The target is small ribosomal subunit protein uS17.

Target sequence: MALKERLGTVVSDKMDKTVVVAVVNRFPHSIYQKTVSRTTRYKAHDEENNCKVGDRVRITETRPLSATKRWSVAEVLRTTKQEKEAVK

Starting antibody Fv, with VH and VL each numbered sequentially: VH: EVQLVQSGGGLVKPGGSLRLSCAASGITLSYSRMSWVRQAPGKGLEWVSVIYAKGKTYYADSVKGRFTISRDNSKNTLYLQMNSLRAEDTAVYYCARHLLLGPKGSYFSYWGQGTLVTVSS VL: DIQMTQSPSSLSASVGDRVTITCRASQSIGYALNWYQQKPGKAPKLLIYAANYLKSGVPSRFSGSGSETEFTLTISSLHPDDFATYYCQQTYNSSSLTFGQGTKVEIK

Folding the sequences together gives this model.
Amino acid sequence: MALKERLGTVVSDKMDKTVVVAVVNRFPHSIYQKTVSRTTRYKAHDEENNCKVGDRVRITETRPLSATKRWSVAEVLRTTKQEKEAVK
Amino acid sequence: EVQLVQSGGGLVKPGGSLRLSCAASGITLSYSRMSWVRQAPGKGLEWVSVIYAKGKTYYADSVKGRFTISRDNSKNTLYLQMNSLRAEDTAVYYCARHLLLGPKGSYFSYWGQGTLVTVSS
Amino acid sequence: DIQMTQSPSSLSASVGDRVTITCRASQSIGYALNWYQQKPGKAPKLLIYAANYLKSGVPSRFSGSGSETEFTLTISSLHPDDFATYYCQQTYNSSSLTFGQGTKVEIK
């Protein structure tokens, strides 16, 4: 049994042990060969209150933690590139 | 791609000190929960210590007061300072990065290559 | 601390055999249990997390089951690559992440 994973960006970190993660999915349009995108927002558990808005994260599907929280932040993927960009 | 490259092992006499290093690439350690795990020759795995992303630390009873886990965020490197070494501390030491799942889930998906520490007179 | 007891300590099996390894916790730990595989001279490799979730890239012949105090790792049909030592690990106490003593799977 494998859990679903998503890559996304933290867009809210205001709740205790919970972040909102925006995941952008891109699809080719079969007729026009153009990209269509959709953004889905997930509530994800952040036990350490570690995530900040703008962080790139991997989230993993979990057993439900509440009515709306079924994901957990597995890791923060922020790279030194993001840290260098913040200096600009 | 995440890589954990270890160094700093070797032979040391009982009562001596040694510092192990675990240099990370592909992740930023300041956002990571990290552990040291050891394995004595021919024996099983033993968890040694953890440092949380915000810096809180915990230790196995067998090493508490003698070992210190730390990291240097500017070098993206995890350390284990080992003092008052004993023969029973002889082991291969691994650094490992936690991945998290919910309030209680924590698993080691990324491991360093291991560093041998031998405590012998 | 939470004691983790594996059985058997070792076993001999042939390619194609079904192998079952058991891990018992000294207290209830919910689903907070991982399984690792380790080959000589190498770091452990995660197989199963949270009792029954397969890590990406791990063959489907591996499965985990159980909860609370009793857990099993099953290899449905043993492959040559599966001869190794297997460890369970509890994560219920996030300040003391104890392992089982290990189970060595050897070729018959």
């Amino acid at each position: 049994m494998a859990l679903k994973e998503r890559l996304g960006t933290v867009v809210s970190d205001k709740m205790d042990k919970t972040v909102v993660v925006a995941v952008v999915n891109r699809f080719p349009h079969s007729i026009y060969q153009k990209t269509v995108s959709r953004t889905t927002r997930y509530k994800a558990h952040d036990e350490e209150n570690n995530c900040k808005v703008g962080d790139r994260v991997r989230i993993t599907e979990t057993r439900p933690l509440s009515a709306t929280k079924r994901w957990s932040v597995a890791e923060v993927l922020r790279t030194t590139k993001q840290e260098k960009e913040a200096v600009k | 791609e995440v890589q954990l490259v270890q160094s700093g092992g070797g032979l040391v006499k009982p009562g001596g000190s040694l510092r192990l290093s675990c240099a990370a690439s592909g992740i930023t350690l300041s956002y990571s929960r990290m552990s040291w795990v050891r394995q004595a020759p021919g024996k099983g795995l033993e968890w040694v210590s953890v440092i949380y992303a915000k810096g809180k630390t915990y230790y196995a009873d067998s090493v508490k007061g003698r070992f210190t886990i730390s990291r240097d965020n500017s070098k993206n490197t995890l350390y284990l300072q080992m003092n008052s070494l004993r023969a029973e501390d002889t082991a291969v030491y691994y650094c490992a990065r936690h991945l998290l799942l919910g309030p209680k889930g924590s698993y080691f998906s990324y491991w360093g290559q291991g560093t041998l520490v031998t405590v012998s007179s | 601390d939470i004691q983790m007891t594996q059985s058997p300590s070792s076993l001999s099996a042939s390619v194609g055999d079904r192998v079952t390894i058991t891990c018992r916790a000294s207290q209830s730990i919910g689903y907070a249990l991982n399984w690792y595989q380790q080959k000589p001279g190498k770091a452990p490799k995660l197989l199963i997390y949270a009792a029954n979730y397969l890590k990406s890239g791990v063959p489907s012949r591996f499965s985990g089951s159980g909860s609370e105090t009793e857990f099993t790792l099953t290899i449905s049909s043993l492959h040559p690559d599966d001869f190794a030592t297997y460890y369970c690990q509890q994560t219920y106490n996030s300040s003391s992440l104890t392992f089982g003593q290990g189970t060595k799977v050897e070729i018959k």

All structures and changes in binding described here are computational predictions, and none has been confirmed by measurement.

## Variant 1: CDR-H3

The first variant is VH Leu99Tyr + Leu100Thr. Leu99 rests against target Glu75, and Leu100 forms a main-chain hydrogen bond with target Ala74. Predicted affinity falls sharply from that of the starting design, which remains the running best. No reliable binding arrangement emerges. Threonine branches close to the backbone and may disturb the bond to Ala74, but either substitution could be responsible.

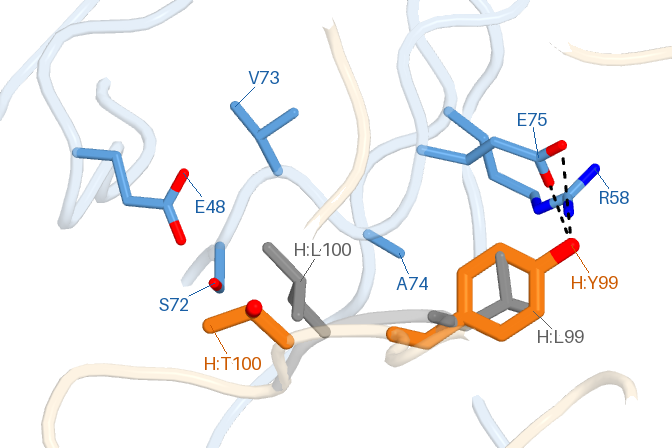
VH Leu99Tyr + Leu100Thr near target Arg58, Ala74 and Glu75, with old side chains gray, new ones orange and target residues blue. Here and below, any dashes link polar atoms that lie close in one sampled model; the discussion ignores those that don't recur across predictions.

## Variant 2: CDR-H1 and CDR-L2

VH Tyr31Phe + VL Tyr53Ile replaces two tyrosines. VH Tyr31 touches target Val76 and hydrogen-bonds through its backbone to Asn50, while VL Tyr53 lies against target Met1, Leu3 and Arg63. The pair is predicted to be harmful. Its placement is uncertain, though isoleucine plausibly covers less surface than the ring it replaces.

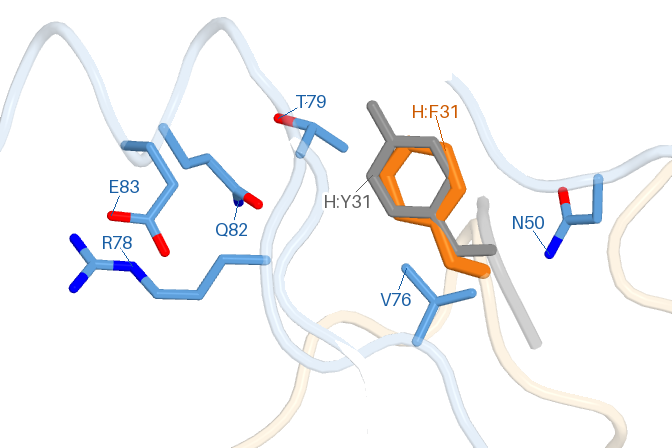
VH Tyr31Phe with target Asn50, Val76 and Thr79.

## Variant 3: CDR-H2 and the VL framework

In VH Lys54Tyr + VL Tyr49Phe, the outgoing lysine hydrogen-bonds to the backbone of target Asn49, and the outgoing tyrosine contacts target Leu3. This variant is a poorer predicted binder, with no dependable model of the complex. Losing a positive charge near the target's acidic Glu47 and Glu48 is one possible cause.

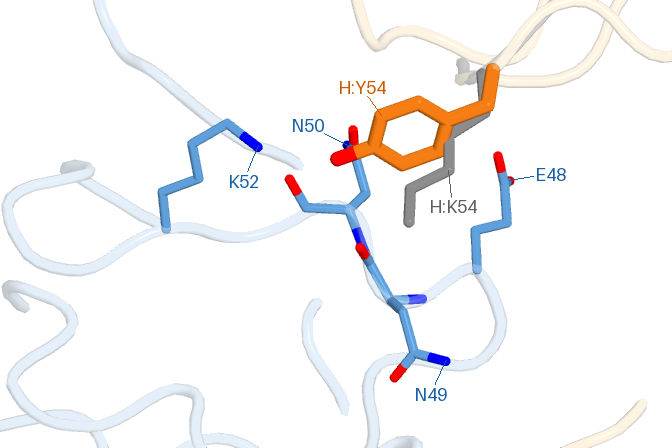
VH Lys54Tyr, laid onto the earlier design's pose, with target Glu48, Asn49 and Asn50.

## Variant 4: CDR-H1 and CDR-L2

Next comes VH Arg33Met + VL Leu54Phe. Arg33 forms a salt bridge with target Glu48, and Leu54 makes a main-chain hydrogen bond with target Met1. Predicted affinity is much lower. The new contacts cannot be assigned, but uncharged methionine cannot form a salt bridge, which may account for the loss.

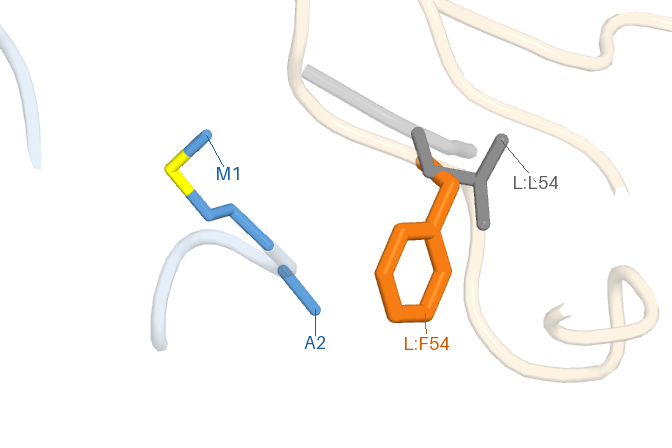
VL Leu54Phe with target Met1 and Ala2.

## Variant 5: CDR-H3

VH Arg97Met + Tyr110Ser alters both ends of the loop. Arg97 lies against target Glu75, forms a salt bridge with it and hydrogen-bonds to the backbone of Val76. Tyr110 only grazes Glu75. The substitutions are predicted to impair binding severely, and the Fv finds no clear position. Glu75 probably misses its positive partner, although removing the tyrosine could also unsettle the loop.

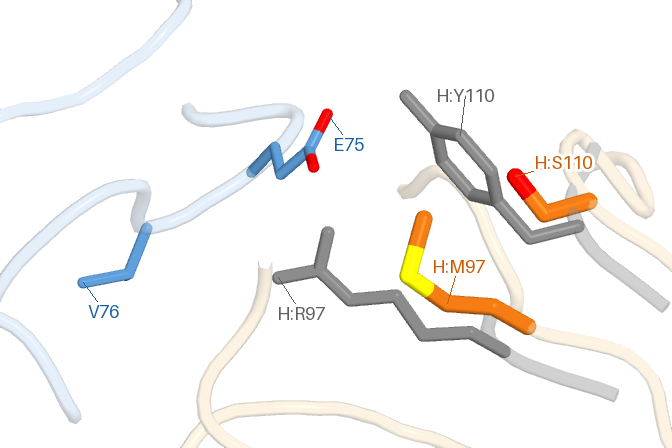
VH Arg97Met + Tyr110Ser with target Glu75 and Val76.

## Variant 6: CDR-H2 and CDR-H3

The substitutions are VH Ala53Ile + Arg97Lys. Ala53 hydrogen-bonds through its backbone to target Glu48, while Arg97 engages target Glu75 and Val76. Predicted affinity rises, and this variant becomes the running best.

Ile53 keeps the backbone bond and adds side-chain contact with target Glu48 and Asn50. Lys97 retains the Glu75 salt bridge but gives up the bond to Val76. Elsewhere, VH Leu99 gains contact with target Ala74, VH Tyr31 loses its bond to Asn50, and VH Leu101 leaves Leu3 and Thr62. The likely benefit is more buried surface with the charge pair preserved, though the two contributions cannot be separated.

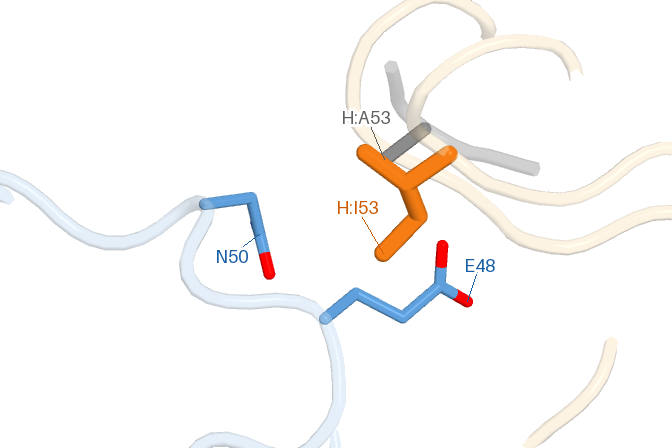
VH Ala53Ile with target Glu48 and Asn50.

## Variant 7: CDR-H2 and CDR-H3

VH Lys54Asn + His98Glu is built on the new running best. Here Lys54 hydrogen-bonds to the backbone of target Glu48 and Asn49 and touches Asn50, while His98 just brushes target Ala74. The result is a far poorer predicted binder whose contacts are unresolved. Both substitutions make the Fv more negative, which may suit it badly to a site containing Glu48 and Glu75.

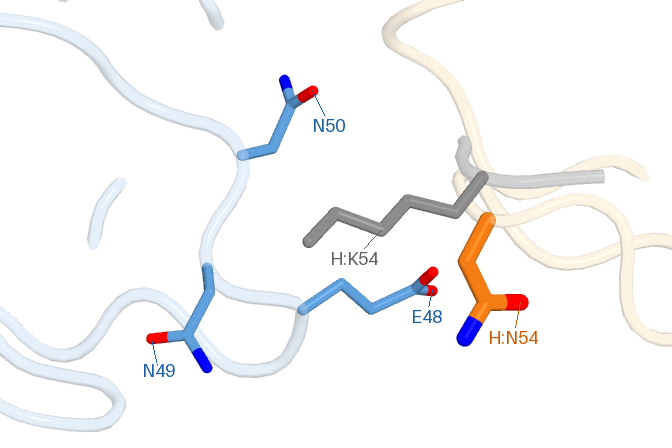
VH Lys54Asn with target Glu48, Asn49 and Asn50.

## Variant 8: CDR-H1 and CDR-H3

VH Arg33Leu + Leu99Ala replaces the partner of target Glu48 and a side chain covering target Ala74 and Glu75. Predicted affinity drops steeply, and no trustworthy arrangement is found. As in variant 4, the Glu48 salt bridge becomes impossible, and alanine probably leaves a gap over the target strand as well.

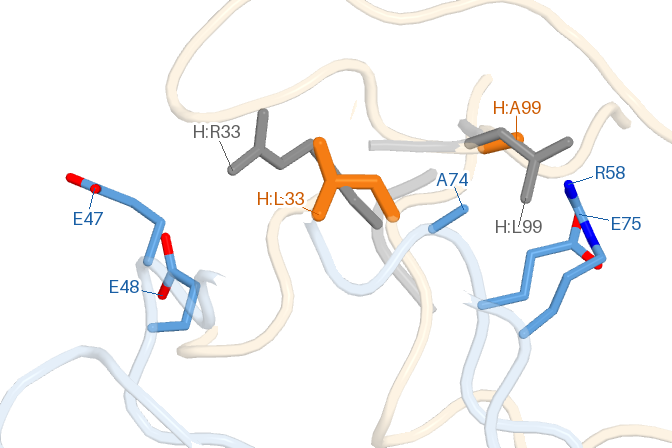
VH Arg33Leu + Leu99Ala with target Glu48, Ala74 and Glu75.

## Variant 9: CDR-L1 and CDR-L2

VL Tyr31Glu + Tyr53Leu changes two residues that touch target Arg63. Tyr53 also hydrogen-bonds to that arginine and contacts target Met1 and Leu3. The combination is predicted to be very harmful. Glutamate might have paired with Arg63, but the model is too uncertain to show this. Together with variant 2, the result suggests that an aliphatic side chain replaces VL Tyr53 poorly.

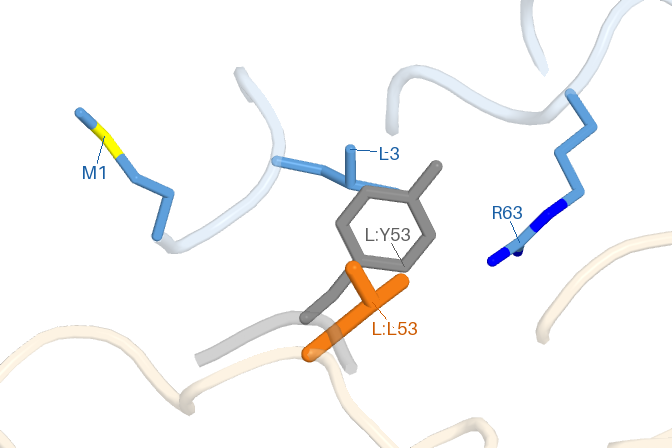
VL Tyr53Leu with target Met1, Leu3 and Arg63.

## Variant 10: CDR-H1 and CDR-H2

In VH Thr28Ser + Ile53Lys, the original threonine hydrogen-bonds to target Gln82, and the isoleucine sits against target Glu48 and Asn50. Predicted affinity is far lower, with no settled binding mode. Serine keeps a hydroxyl, so suspicion leans toward lysine, which may fit less snugly than isoleucine despite the nearby negative charge.

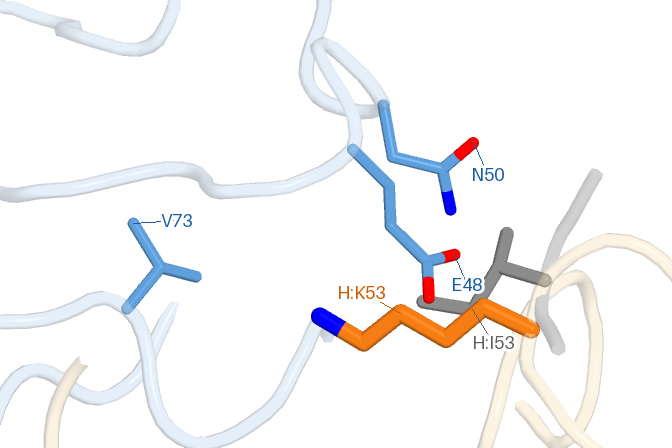
VH Ile53Lys with target Glu48 and Asn50.

## Variant 11: CDR-H1 and CDR-H3

This variant is VH Tyr31Leu + Leu99Tyr. In the running best, Tyr31 touches target Thr79, and Leu99 covers target Ala74 and Glu75. The pair is predicted to improve binding, and both substitutions pass into the new running best.

Leu31 contacts target Val76 as well as Thr79. Tyr99 keeps the leucine's contacts, extends to target Arg58 and Thr60, and hydrogen-bonds to Glu5, while VH Leu101 loses touch with Thr60. A broad ring with a polar tip seems well suited to spanning these strands, though Leu31 may share the credit. The same tyrosine appeared in variant 1, so that loss may reflect Leu100Thr or the different background.

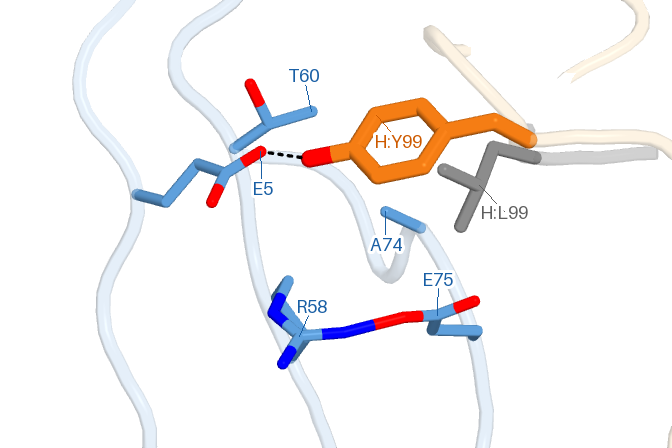
VH Leu99Tyr with target Glu5, Arg58, Thr60, Ala74 and Glu75.

## Variant 12: CDR-H1 and CDR-H3

VH Leu31Thr + Pro103Ile replaces a leucine lying on target Val76 and Thr79 and a proline lying on target His45 and Leu65. Predicted affinity falls a long way. Both new residues touch the same partners as before, so the contacts do not explain the loss. Proline may be needed to hold the loop's shape, or threonine may bury less nonpolar surface.

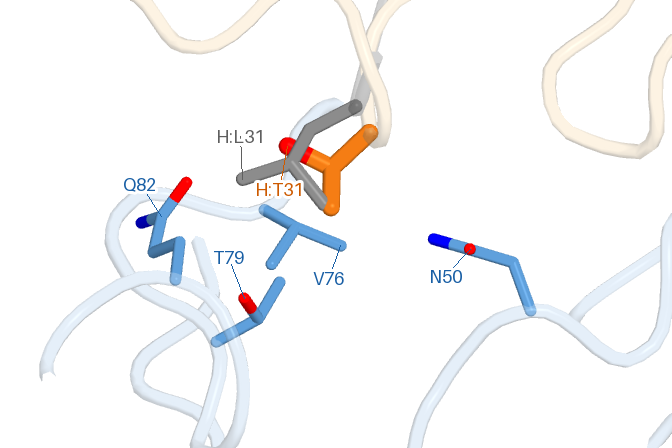
VH Leu31Thr with target Val76 and Thr79.

## Variant 13: CDR-H3 and CDR-L2

The next pair is VH Gly102Ser + VL Asn52Asp. Gly102 makes a backbone hydrogen bond with target Ser72, and Asn52 hydrogen-bonds to target Arg63. This is a much poorer predicted binder, and its position on the target is unclear. Glycine permits close approaches and unusual backbone angles, so even serine might disrupt the loop.

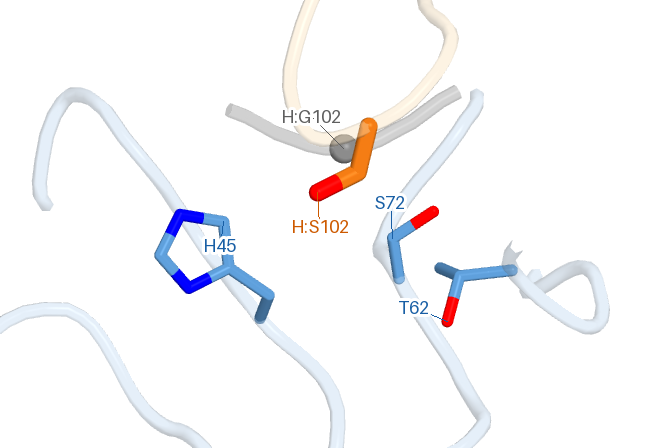
VH Gly102Ser with target His45, Thr62 and Ser72.

## Variant 14: CDR-H3 and the VL framework

VH Leu100Ile + VL Tyr49Phe combines two conservative substitutions. Leu100 touches target Ala74 and bonds to its main chain, while Tyr49 touches target Leu3 and hydrogen-bonds to its backbone. They are predicted to impair binding greatly.

Ile100 preserves the Ala74 interactions, but Phe49, lacking a hydroxyl, keeps only the nonpolar contact. Backbone bonds from VH Lys54 to target Glu48 and from VH Gly102 to Ser72 also disappear. The missing hydroxyl would fit variant 3, and strain from branching near the backbone at VH position 100 would fit variant 1.

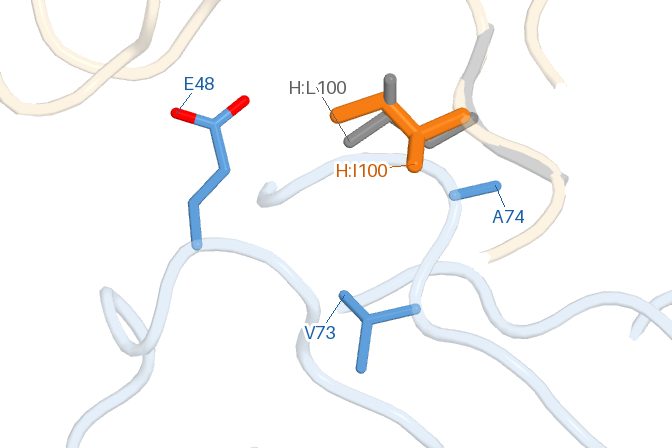
VH Leu100Ile with target Val73 and Ala74.

## Variant 15: CDR-H2 and CDR-H3

VH Ile53Tyr + Lys97Arg replaces the isoleucine against target Glu48 and Asn50 and the lysine paired with target Glu75. Predicted affinity is markedly lower. Arg97 keeps the salt bridge and lies against Glu75, but Tyr53 touches only Asn50. Neighboring VH Lys54 also loses its backbone bond to Glu48 and its contact with Asn50. The larger ring may shift CDR-H2, although arginine could contribute.

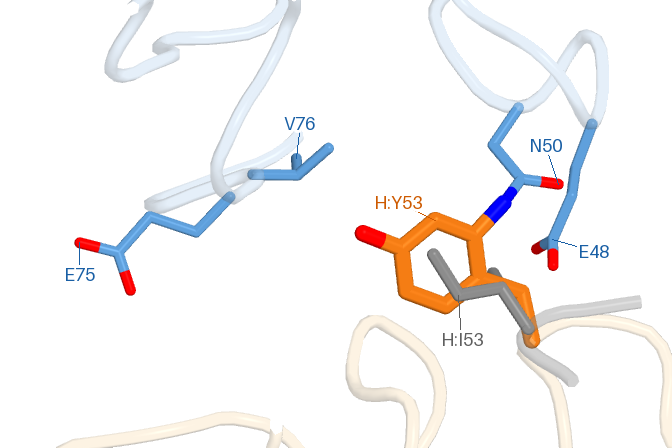
VH Ile53Tyr with target Glu48, Asn50, Glu75 and Val76.

## Variant 16: CDR-H2 and CDR-L2

VH Ile53Tyr + VL Asn52Ser tests the same tyrosine with a different partner. Ile53 engages target Glu48 and Asn50, and Asn52 bonds to target Arg63. The variant is predicted to be harmful, though less so than the preceding one.

Tyr53 now retains the isoleucine's contacts, but VH Lys54 again loses Asn50, and Ser52 makes no lasting contact. Serine is probably too short to reach Arg63, and the tyrosine may crowd its neighbor.

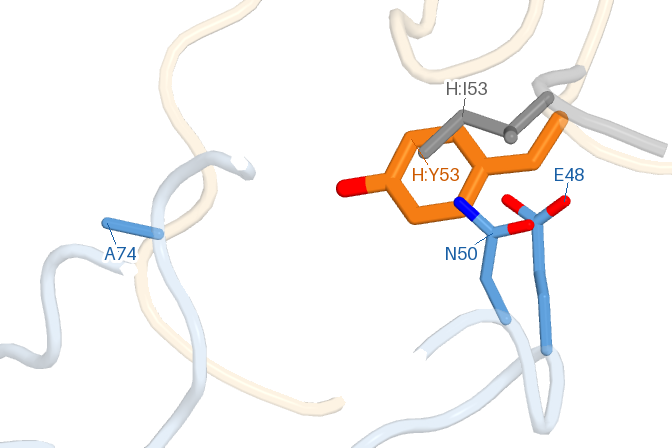
VH Ile53Tyr with target Glu48 and Asn50.

## Variant 17: CDR-H2 and CDR-L1

In VH Tyr52Phe + VL Tyr31Arg, the original rings rest on target Glu48 and Arg63, respectively. The pair is predicted to be harmless, leaving affinity about level and the running best unchanged. Phe52 maintains the Glu48 contact, suggesting that the hydroxyl is dispensable. Arg31 puts a positive charge close to Arg63 with no evident net penalty, perhaps because solvent screens the repulsion.

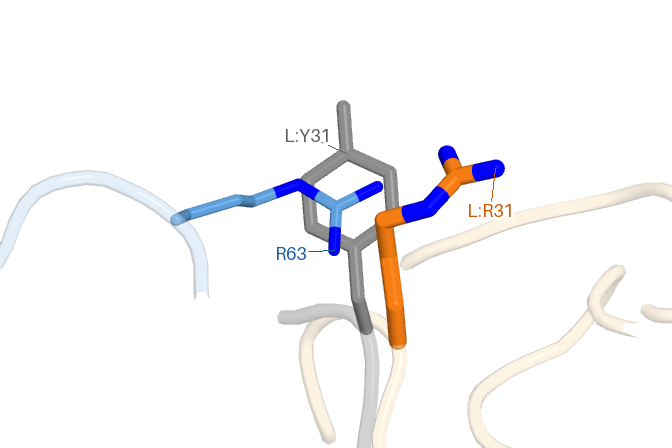
VL Tyr31Arg with target Arg63.

## Variant 18: CDR-H3

VH Tyr99Asp + Gly102Thr changes the ring that bonds to target Glu5 and spans Arg58, Thr60, Ala74 and Glu75, along with the glycine bonded to target Ser72. Predicted affinity falls heavily.

Asp99 forms a salt bridge with Arg58 but sits near the like-charged Glu75. Thr102 touches target His45, Thr62 and Leu65 and loses the Ser72 bond. VH Lys97 moves against Glu75 and near the positive Arg58, and VH Leu31 reaches target Arg78, while VH Thr28 and Ile53 release Gln82 and Glu48. The new contacts apparently cannot repay the lost ring and hydrogen bonds.

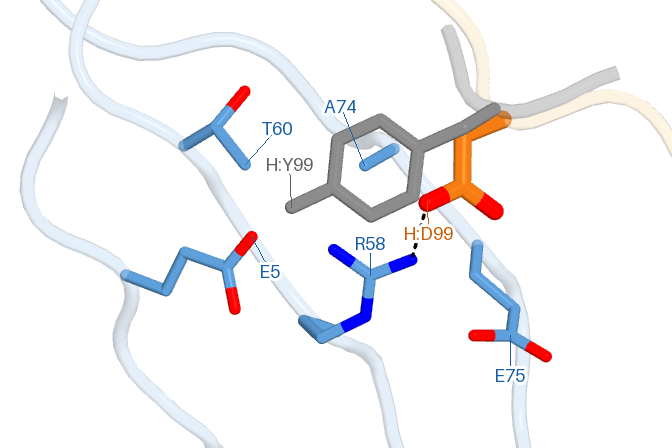
VH Tyr99Asp with target Glu5, Arg58, Thr60, Ala74 and Glu75.

## The final design

Variant 11 is the overall best, carrying VH Tyr31Leu + Ala53Ile + Arg97Lys + Leu99Tyr. Its interface is modelled with confidence, and its predicted affinity is far higher than that of the starting design.

Final sequence: VH: EVQLVQSGGGLVKPGGSLRLSCAASGITLSLSRMSWVRQAPGKGLEWVSVIYIKGKTYYADSVKGRFTISRDNSKNTLYLQMNSLRAEDTAVYYCAKHYLLGPKGSYFSYWGQGTLVTVSS VL: DIQMTQSPSSLSASVGDRVTITCRASQSIGYALNWYQQKPGKAPKLLIYAANYLKSGVPSRFSGSGSETEFTLTISSLHPDDFATYYCQQTYNSSSLTFGQGTKVEIK

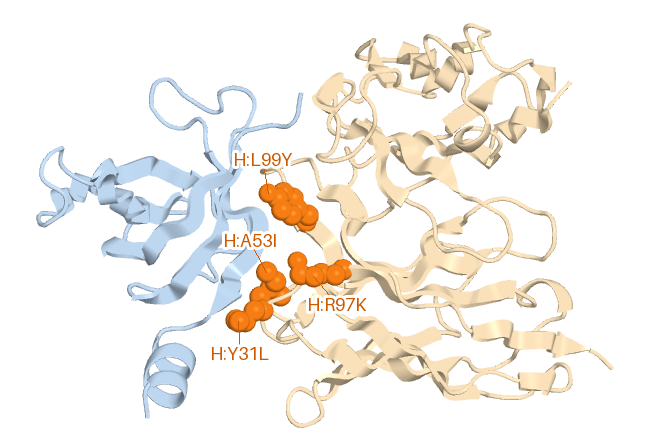
The final complex, with the target pale blue, the Fv pale orange and side chains that differ from the start as orange spheres.

## What the target favors

Because every variant changes two residues, preferences at single positions are inferences. The predictions favor positive partners for target Glu48 and Glu75, supplied by VH Arg33 and Lys97, with VH Lys54 bonding to the adjoining backbone of the Glu48 loop. They favor tyrosine at VH position 99 to cover the strands and reach Glu5, isoleucine at VH 53 against Glu48 and Asn50, and leucine at VH 31 against Val76 and Thr79.

VH Leu100, Gly102 and Pro103 appear best retained, keeping backbone bonds to target Ala74 and Ser72 and contact with His45 and Leu65. In VL, the predictions favor Tyr49 and Tyr53 beside target Leu3, and Asn52 as a partner for Arg63. VH position 52 and VL position 31 seem more tolerant.

The predictions disfavor removing the positive charges, placing a small or acidic residue at VH 99, putting lysine or tyrosine at VH 53, and adding a side chain at VH 102. They also give no support to introducing an acidic residue simply because a target arginine lies nearby.